A binder for the peptidase C39 domain-containing protein from Rhodospirillaceae faces a chemically mixed site. Leucine and phenylalanine side chains from strands and a helix form a nonpolar patch, bordered by acidic residues, a proline-rich loop and an arginine. The problem is to shield the patch from water while finding partners for the polar groups around it. All structures and changes in binding described here are computed, not measured.

Target sequence: MIARSPDSTAPPPAETAGPSVNGCFLDRLLLIAADRGVAGDRDRLAEQFGITGDGFSLSTVLAVAEALELRARHARVRWEDLPAHTGHLPALLIFRDGATAILDALEDCGASAGPDGDSHRVLLRNEGPPDALTERHLALDATDLGLFWAGDVILPGDPAS

The starting design, a helical minibinder of 84 residues: SRERLRRRFERFRFSLSQFKSVEELKEEIEDFIDFLEELGILSPEIKEGFERYRDGLEEFDEKIPNRLRNILKIFLNRAYERLQ

The two are predicted to dock like this:
């Protein structure tokens, strides 16, 4: 059908850790925190947690999220269960190769879904080099998101709590 | 330099937003692979992924569907993050 993802099969971790996360997660958590009215200091957090390059654990991601007052948790969420979590968006998706993306919303496909079509699509925040893009979101269905994502998400806690 | 890499990724993303034909996109992908190889930073995994994307474009005659553009934008973001 369409060109396949450049995703590679990552070797299994030794036994315990989740995905090995790319350091760009910091910038994305800062954006999520800003949406909630919390300003973070990127350079201070990067220094405090040693965030350079690649290879960060889920525990480090969650510690940074805690410093940003997100009260976040890690979950492994199936595609069909994503609608149950819309109250916690925006959230951070962690892809199989450790890349991350911001999930802003779900788009309801409703009656437009065909027999094999999804009931919803994800709306990922359109982040690119500054000169490029006018679209707010990249819309993907389950097949397309599945090229990159195996279900790992960082879900911020309820804003009122 | 990292500046050359950043500018090349930005140019690719800009060209993609301009609704290029399938033929032009295939050529841009090939040029992009050559650029990364010239810099000595292209992993086999990233190369194979772009080649598979390029090869999949053969199913389309002329125009590039938006869903393909969205997928490629995600590939580009992931590649940039792994290469810097």
């Amino acid at each position: 059908m369409i060109a396949r993802s450049p995703d590679s099969t990552a070797p299994p971790p030794a036994e315990t850790a989740g995905p090995s996360v790319n350091g760009c997660f910091l910038d994305r958590l800062l954006l999520i925190a800003a949406d909630r009215g919390v300003a973070g200091d990127r350079d201070r957090l990067a220094e405090q947690f040693g965030i350079t390059g690649d290879g960060f654990s889920l525990s480090t991601v969650l510690a940074v999220a805690e410093a940003l007052e997100l009260r976040a948790r890690h979950a492994r969420v199936r595609w069909e269960d994503l609608p149950a979590h819309t109250g916690h968006l925006p959230a951070l998706l962690i892809f199989r190769d450790g890349a991350t993306a911001i999930l802003d919303a779900l788009e309801d496909c409703g009656a437009s879904a065909g027999p094999d079509g999804d009931s919803h699509r994800v709306l990922l925040r359109n982040e690119g080099p500054p000169d490029a893009l006018t679209e707010r979101h990249l819309a993907l269905d389950a097949t397309d998101l599945g090229l990159f994502w195996a279900g790992d998400v960082i879900l911020p806690g309820d804003p009122a709590s | 330099s990292r500046e050359r890499l950043r500018r090349r990724f930005e140019r690719f993303r800009f060209s993609l937003s301009q609704f290029k034909s399938v033929e032009e996109l295939k050529e841009e992908i090939e040029d992009f692979i050559d650029f990364l190889e010239e810099l000595g930073i292209l992993s086999p995994e990233i190369k194979e992924g772009f080649e598979r994307y390029r090869d999949g474009l053969e199913e389309f005659d002329e125009k590039i569907p938006n869903r393909l553009r969205n997928i490629l934008k995600i590939f580009l973001n992931r590649a940039y993050e792994r290469l810097q």

Initially, binder helix 4 lays Ile71, Ile74 and Phe75 over target Leu140, Leu147 and Phe148. Its Arg67, Lys73, Arg78 and Arg82 pair with target carboxylates, while helix 1 meets the loop around target Pro129. Each variant is built on, and compared with, the best design so far, called the template.

K73Q+E81S is a far poorer predicted binder than the template. In helix 4, Lys73 forms a salt bridge with target Glu135 and rests on Leu138, while Glu81 pairs with target Arg28 and touches Cys24. With both neutralized, no reliable binding pose emerges. Lost charge pairing is a plausible cause, although the two replacements cannot be separated.

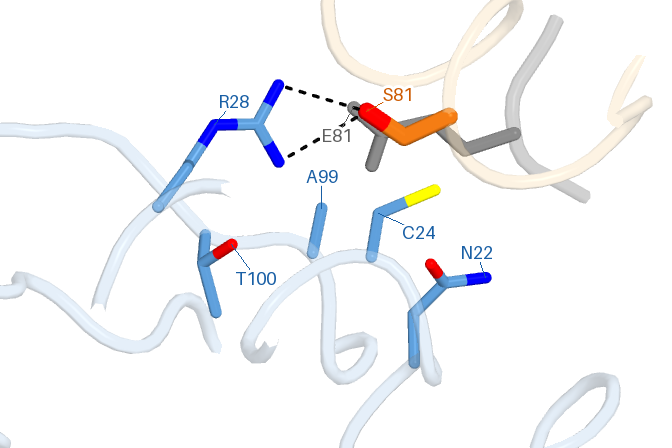
E81S is shown with the old side chain in gray, the new one in orange, and target residues including Cys24 and Arg28 in blue. Dashes in these pictures mark polar contacts in a single prediction; the text counts only contacts that most of the models share.

E10R+E59S comes out far behind in the prediction. Binder Glu10, in helix 1, lies against target Pro129 and the like-charged Asp131, whereas Glu59, in a binder loop, has no consistent contact. Arginine might seem a natural partner for Asp131, yet the variant cannot be placed with confidence, and the original contacts do not explain why.

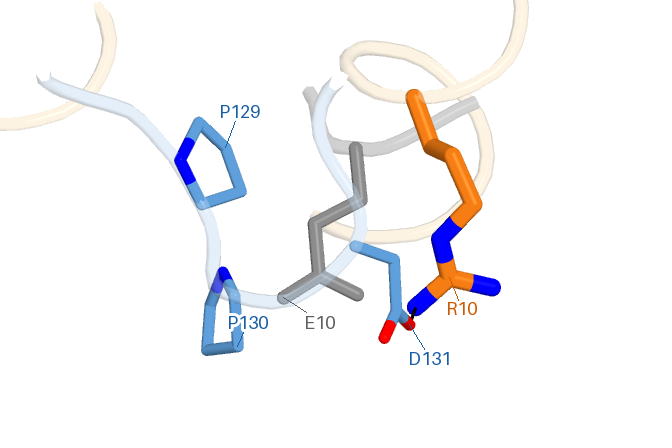
E10R is shown with target Pro129, Pro130 and Asp131.

I71L is inferior by the score. Isoleucine at this helix 4 position contacts target Asp144 and Leu147; leucine keeps both and also reaches Phe148 as the binder shifts. Moving the side chain's branch point may alter how the helix sits, and the extra nonpolar contact brings no net benefit in this template.

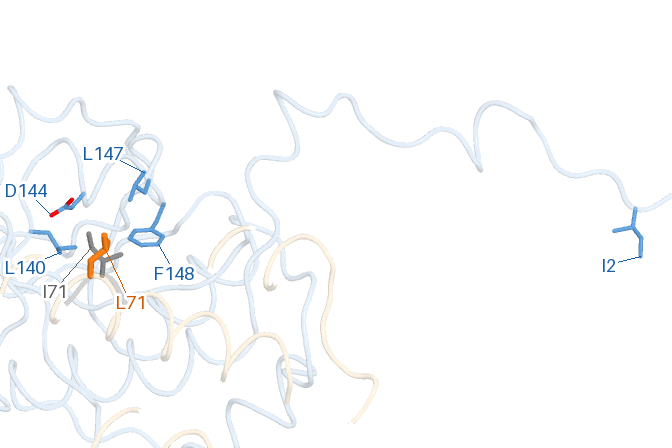
I71L is shown with target Leu140, Asp144, Leu147 and Phe148.

N70Q+I71L+I74V, all in helix 4, comes out about level in the prediction. Gln70 retains the hydrogen bond to the target Ala139 backbone and exchanges contact with Leu138 for a hydrogen bond to Glu135. Leu71 again reaches target Phe148, and Val74 adds target Leu138 to Leu140 and Phe148. In the shifted pose, binder Arg13 and Lys73 pair with target Asp131. The other replacements may offset I71L, but the starting design remains the template.

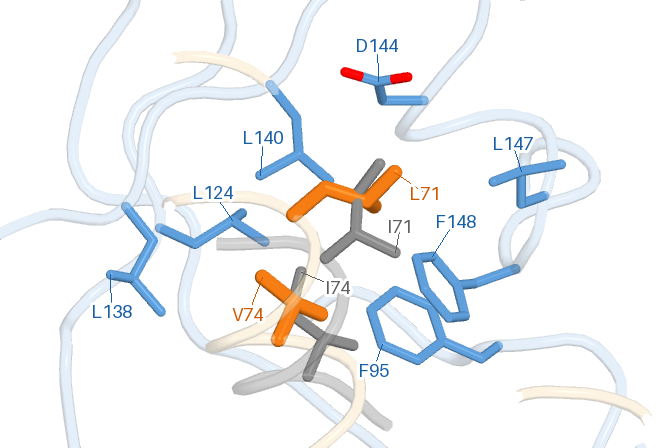
I74V and I71L are shown with target Leu138, Leu140, Asp144, Leu147 and Phe148.

Y53R gives a poorer predicted binder. Tyr53, in binder helix 3, has no persistent target contact in the template, and the arginine variant has no dependable pose. No lost contact accounts for this; exchanging an aromatic ring for a charge may disturb the binder's own packing.

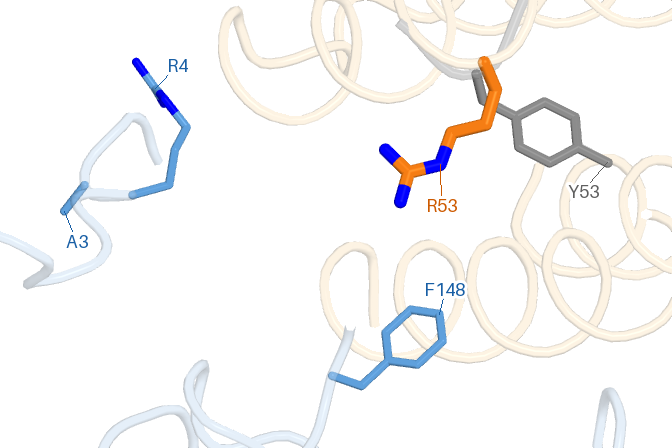
Y53R is shown with target Ala3, Arg4 and Phe148.

R13I+I46V+N70Q is superior by the score and becomes the template. In helix 1, Arg13 hydrogen-bonds to target Asn126 and lies along Gly128 and Pro129; Ile13 instead rests against Pro129 and Asp131. Position 46, in helix 3, has no stable target contact before or after. Gln70 keeps target Leu138 but loses the backbone bond to Ala139. The binder also moves, bringing its Asn66, Arg69 and Lys73 to target Glu135, Leu133 and Asn126, respectively. A nonpolar side chain plausibly suits the proline ring, but no single replacement can take the credit.

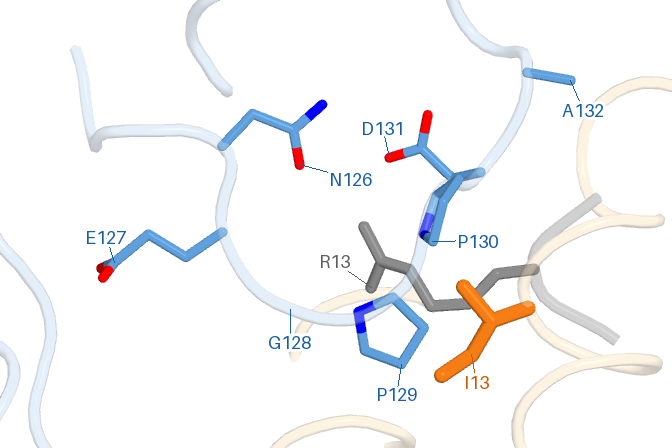
R13I is shown with the target loop from Asn126 to Ala132.

With Y80D, the design falls far behind in the prediction. Tyr80, in binder helix 4, only grazes target Pro129, yet the aspartate variant has no reliable pose. So slight a contact hardly explains the result. Aspartate's low helix propensity, or its charge near an acidic surface, may contribute.

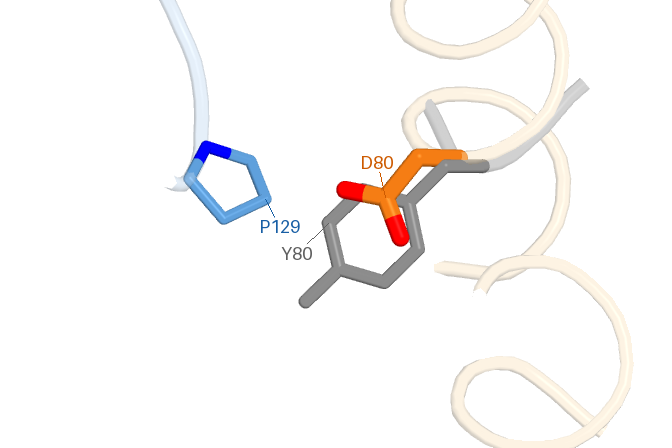
Y80D is shown with target Pro129.

F9H is a better predicted binder and is carried forward. Phe9, in helix 1, makes no lasting target contact, whereas histidine settles against target Pro129. The smaller, more polar ring may suit the edge of the interface. Elsewhere, binder Arg82 loses its salt bridge with target Asp97, although it hydrogen-bonds to that residue's backbone.

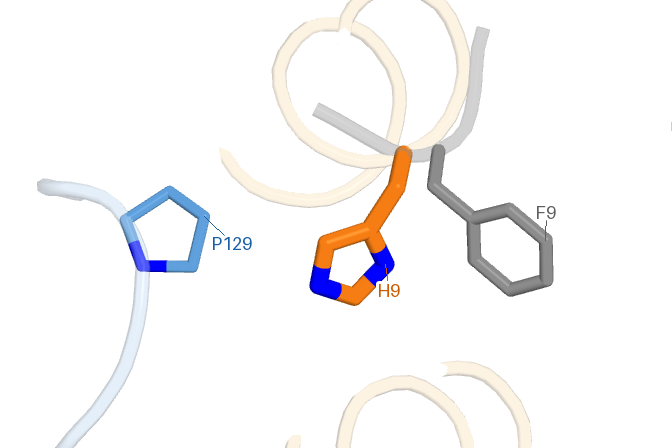
F9H is shown with target Pro129.

H9R+K73L+R82M is markedly inferior by the score. In the template, binder His9 touches target Pro129, Lys73 bonds to target Asn126 and Asp131, and Arg82 engages the target Asp97 backbone. Leucine and methionine side chains cannot supply those polar interactions, which may be why no trustworthy pose is found. The effect of Arg9 cannot be separated from theirs.

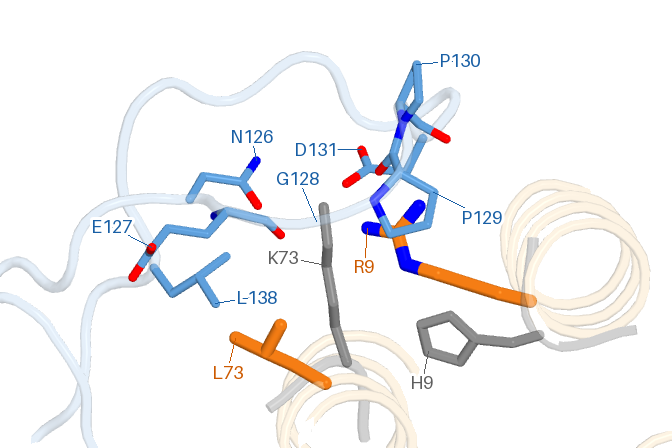
K73L and H9R are laid onto the template's pose, with target Asn126, Pro129, Asp131 and Leu138.

F14Y+R52N+N66K is a much poorer predicted binder. Phe14 in helix 1 touches target Ala132, and Asn66 in helix 4 hydrogen-bonds to target Glu135; neither successor holds a target contact. Position 52, in helix 3, has none in either design. Binder residues 9, 10 and 13 leave target Pro129, while Lys73 and Tyr80 gain contacts. The responsible replacement is unknown, but Lys66 shows that a positive charge introduced near a carboxylate need not pair with it.

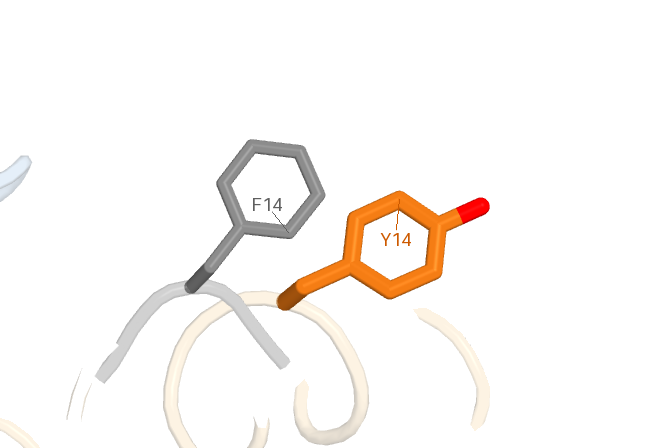
F14Y is shown with the old binder laid onto the new pose, and no target residue is near enough to draw.

H9Y+I71L+R82K comes out far behind in the prediction. Tyr9 meets target Asp131 where histidine meets Pro129. Leu71 keeps target Leu147 and Phe148 but loses Asp144, and Lys82 only brushes target Asp97, perhaps because lysine lacks arginine's reach. The binder shifts, withdrawing Glu10 and Ile13 from the target loop while Val46, Arg67 and Gln70 gain contacts. This broad rearrangement cannot be traced to one replacement.

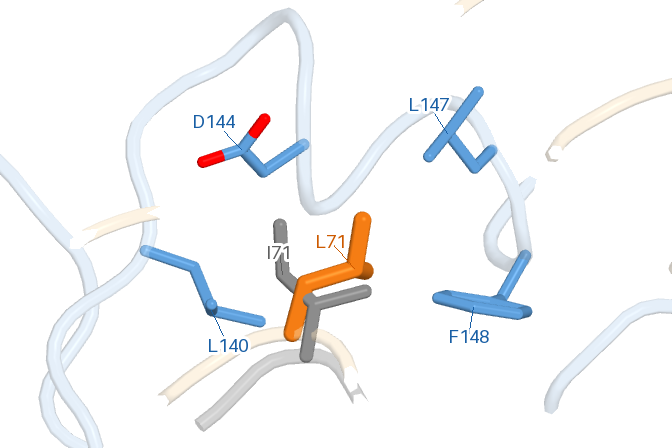
I71L is shown with target Leu140, Asp144, Leu147 and Phe148.

By the score, L16V is far inferior to the template. Leu16, in binder helix 1, has no consistent target contact, and the variant cannot be confidently placed. The interface offers no explanation. Valine is smaller and less favorable in helices, so an effect on the binder's fold is possible.

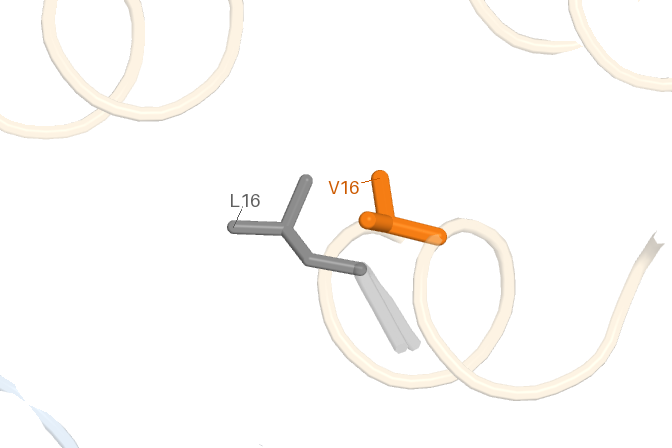
L16V is laid onto the template's pose, with no target residue near enough to draw.

N66R+Q70D+K73I yields a far poorer predicted binder. Helix 4 positions 66 and 70 both lose hydrogen bonds to target Glu135. Arg66 merely skims target Ala139, while Asp70 bonds to that residue's backbone and retains Leu138. Ile73 also touches target Leu138, in place of lysine's bonds to Asn126 and Asp131. The pose moves, and binder Glu10 and Ile13 leave the target loop. An added carboxylate and a lost lysine plausibly suit this acidic border poorly, although neither is tested alone.

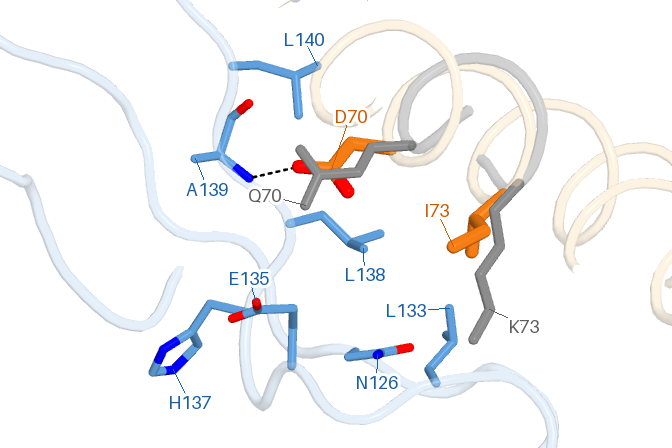
Q70D and K73I are shown with target Asn126, Glu135, Leu138 and Ala139.

R6K+R82V comes out behind in the prediction. Neither residue at position 6, in helix 1, holds a target contact. Val82 exchanges arginine's hydrogen bond to the target Asp97 backbone for packing against Asn22, Asp97 and Ala99. In the altered pose, helix 1 loses contacts with target Pro129, and binder Arg52 approaches target Arg96. The missing hydrogen bond and the neighboring positive charges may both contribute.

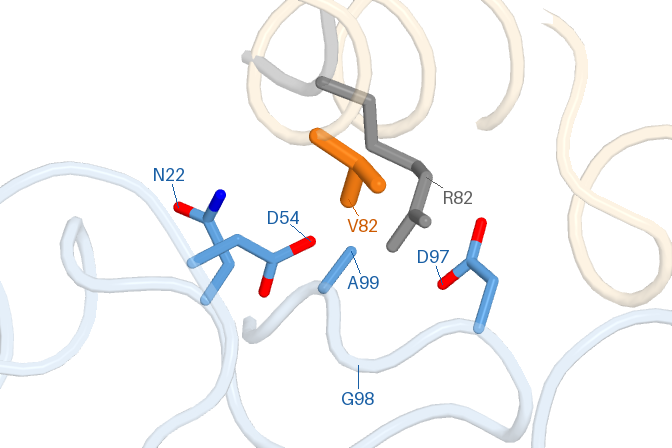
R82V is shown with target Asn22, Asp97 and Ala99.

E81K is a far poorer predicted binder. Binder Glu81 pairs with target Arg28, lies against Cys24 and makes a backbone hydrogen bond with Asn22; with lysine, no credible pose appears. Charge reversal probably turns attraction to Arg28 into repulsion. Together with the variant containing E81S, this suggests a preference for an acid here.

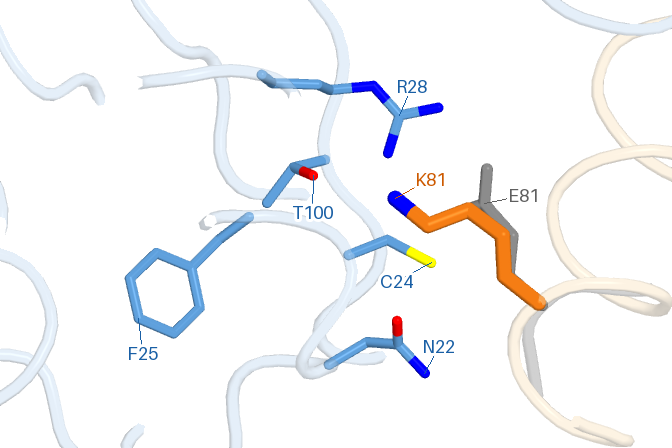
E81K is laid onto the template's pose, with target Asn22, Cys24 and Arg28.

E28F+I71L comes out far ahead in the prediction, and both replacements are kept. Binder position 28, in helix 2, has no stable target contact as either residue. Leu71 touches only target Asp144, whereas isoleucine also reaches Leu147 and Phe148. Helix 3 joins the interface, with Val46 against target Leu147 and Tyr53 hydrogen-bonded to target Asp144, while binder residues 9, 10 and 13 release target Pro129. Phe28 may alter packing within the binder. However, I71L alone is unfavorable in the starting design and neither replacement is isolated in this template, so the gain belongs to the pair.

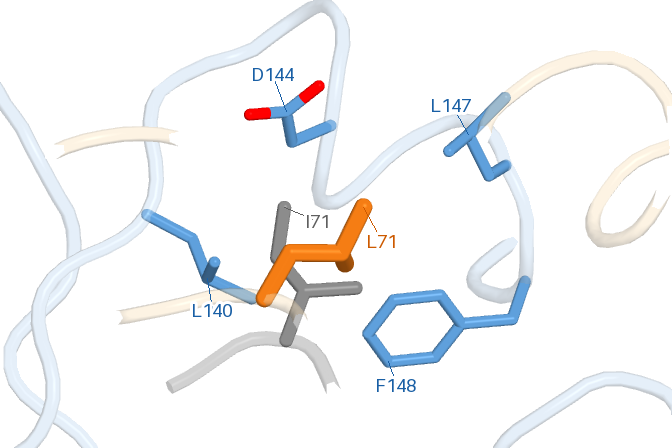
I71L is shown with target Leu140, Asp144, Leu147 and Phe148.

The best design overall carries F9H+R13I+E28F+I46V+N70Q+I71L. It is a far better predicted binder than the starting design, and its interface is modelled with confidence.

Final sequence: SRERLRRRHERFIFSLSQFKSVEELKEFIEDFIDFLEELGILSPEVKEGFERYRDGLEEFDEKIPNRLRQLLKIFLNRAYERLQ

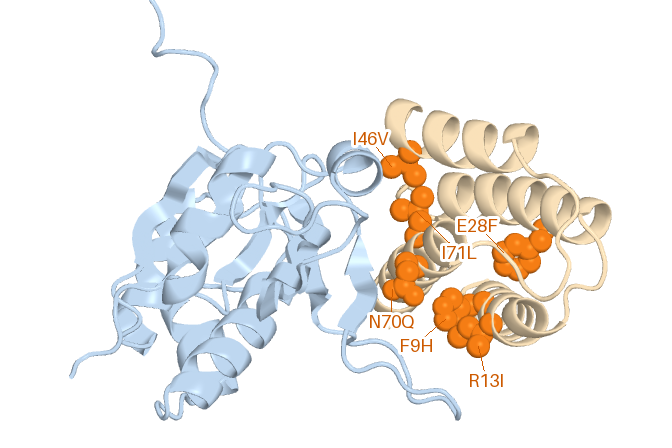
The final complex is shown with the target in pale blue, the binder in pale orange, and side chains that differ from the start as orange spheres.

For this target, the predictions favor an interface carried by binder helix 4, with a nonpolar center and complementary charges around it. Ile74 covers target Leu124, Leu138, Leu140 and Phe148, and Phe75 adds to the contact with Phe148. Basic side chains meet the acidic border: Arg67 pairs with target Asp141 and Asp144, Arg69 and Lys73 with target Glu135, and Arg78 with target Asp97. An acid at position 81 answers target Arg28. The amides Gln70 and Asn77 supply hydrogen bonds, and Tyr80 rests on target Pro129. From helix 3, a small nonpolar residue at 46 and a tyrosine at 53 engage target Leu147 and Asp144. Position 71 is aliphatic, with the choice of leucine or isoleucine depending on the surrounding sequence, and the helix 1 contacts with target Pro129 are dispensable in the final pose.

The predictions disfavor lysine at binder position 81, aspartate at 80, arginine at 53 and valine at 16, even though the last three replace residues with little or no target contact in their templates. They also argue for keeping Lys73 and Arg82, though less firmly, because those residues are only ever replaced alongside others.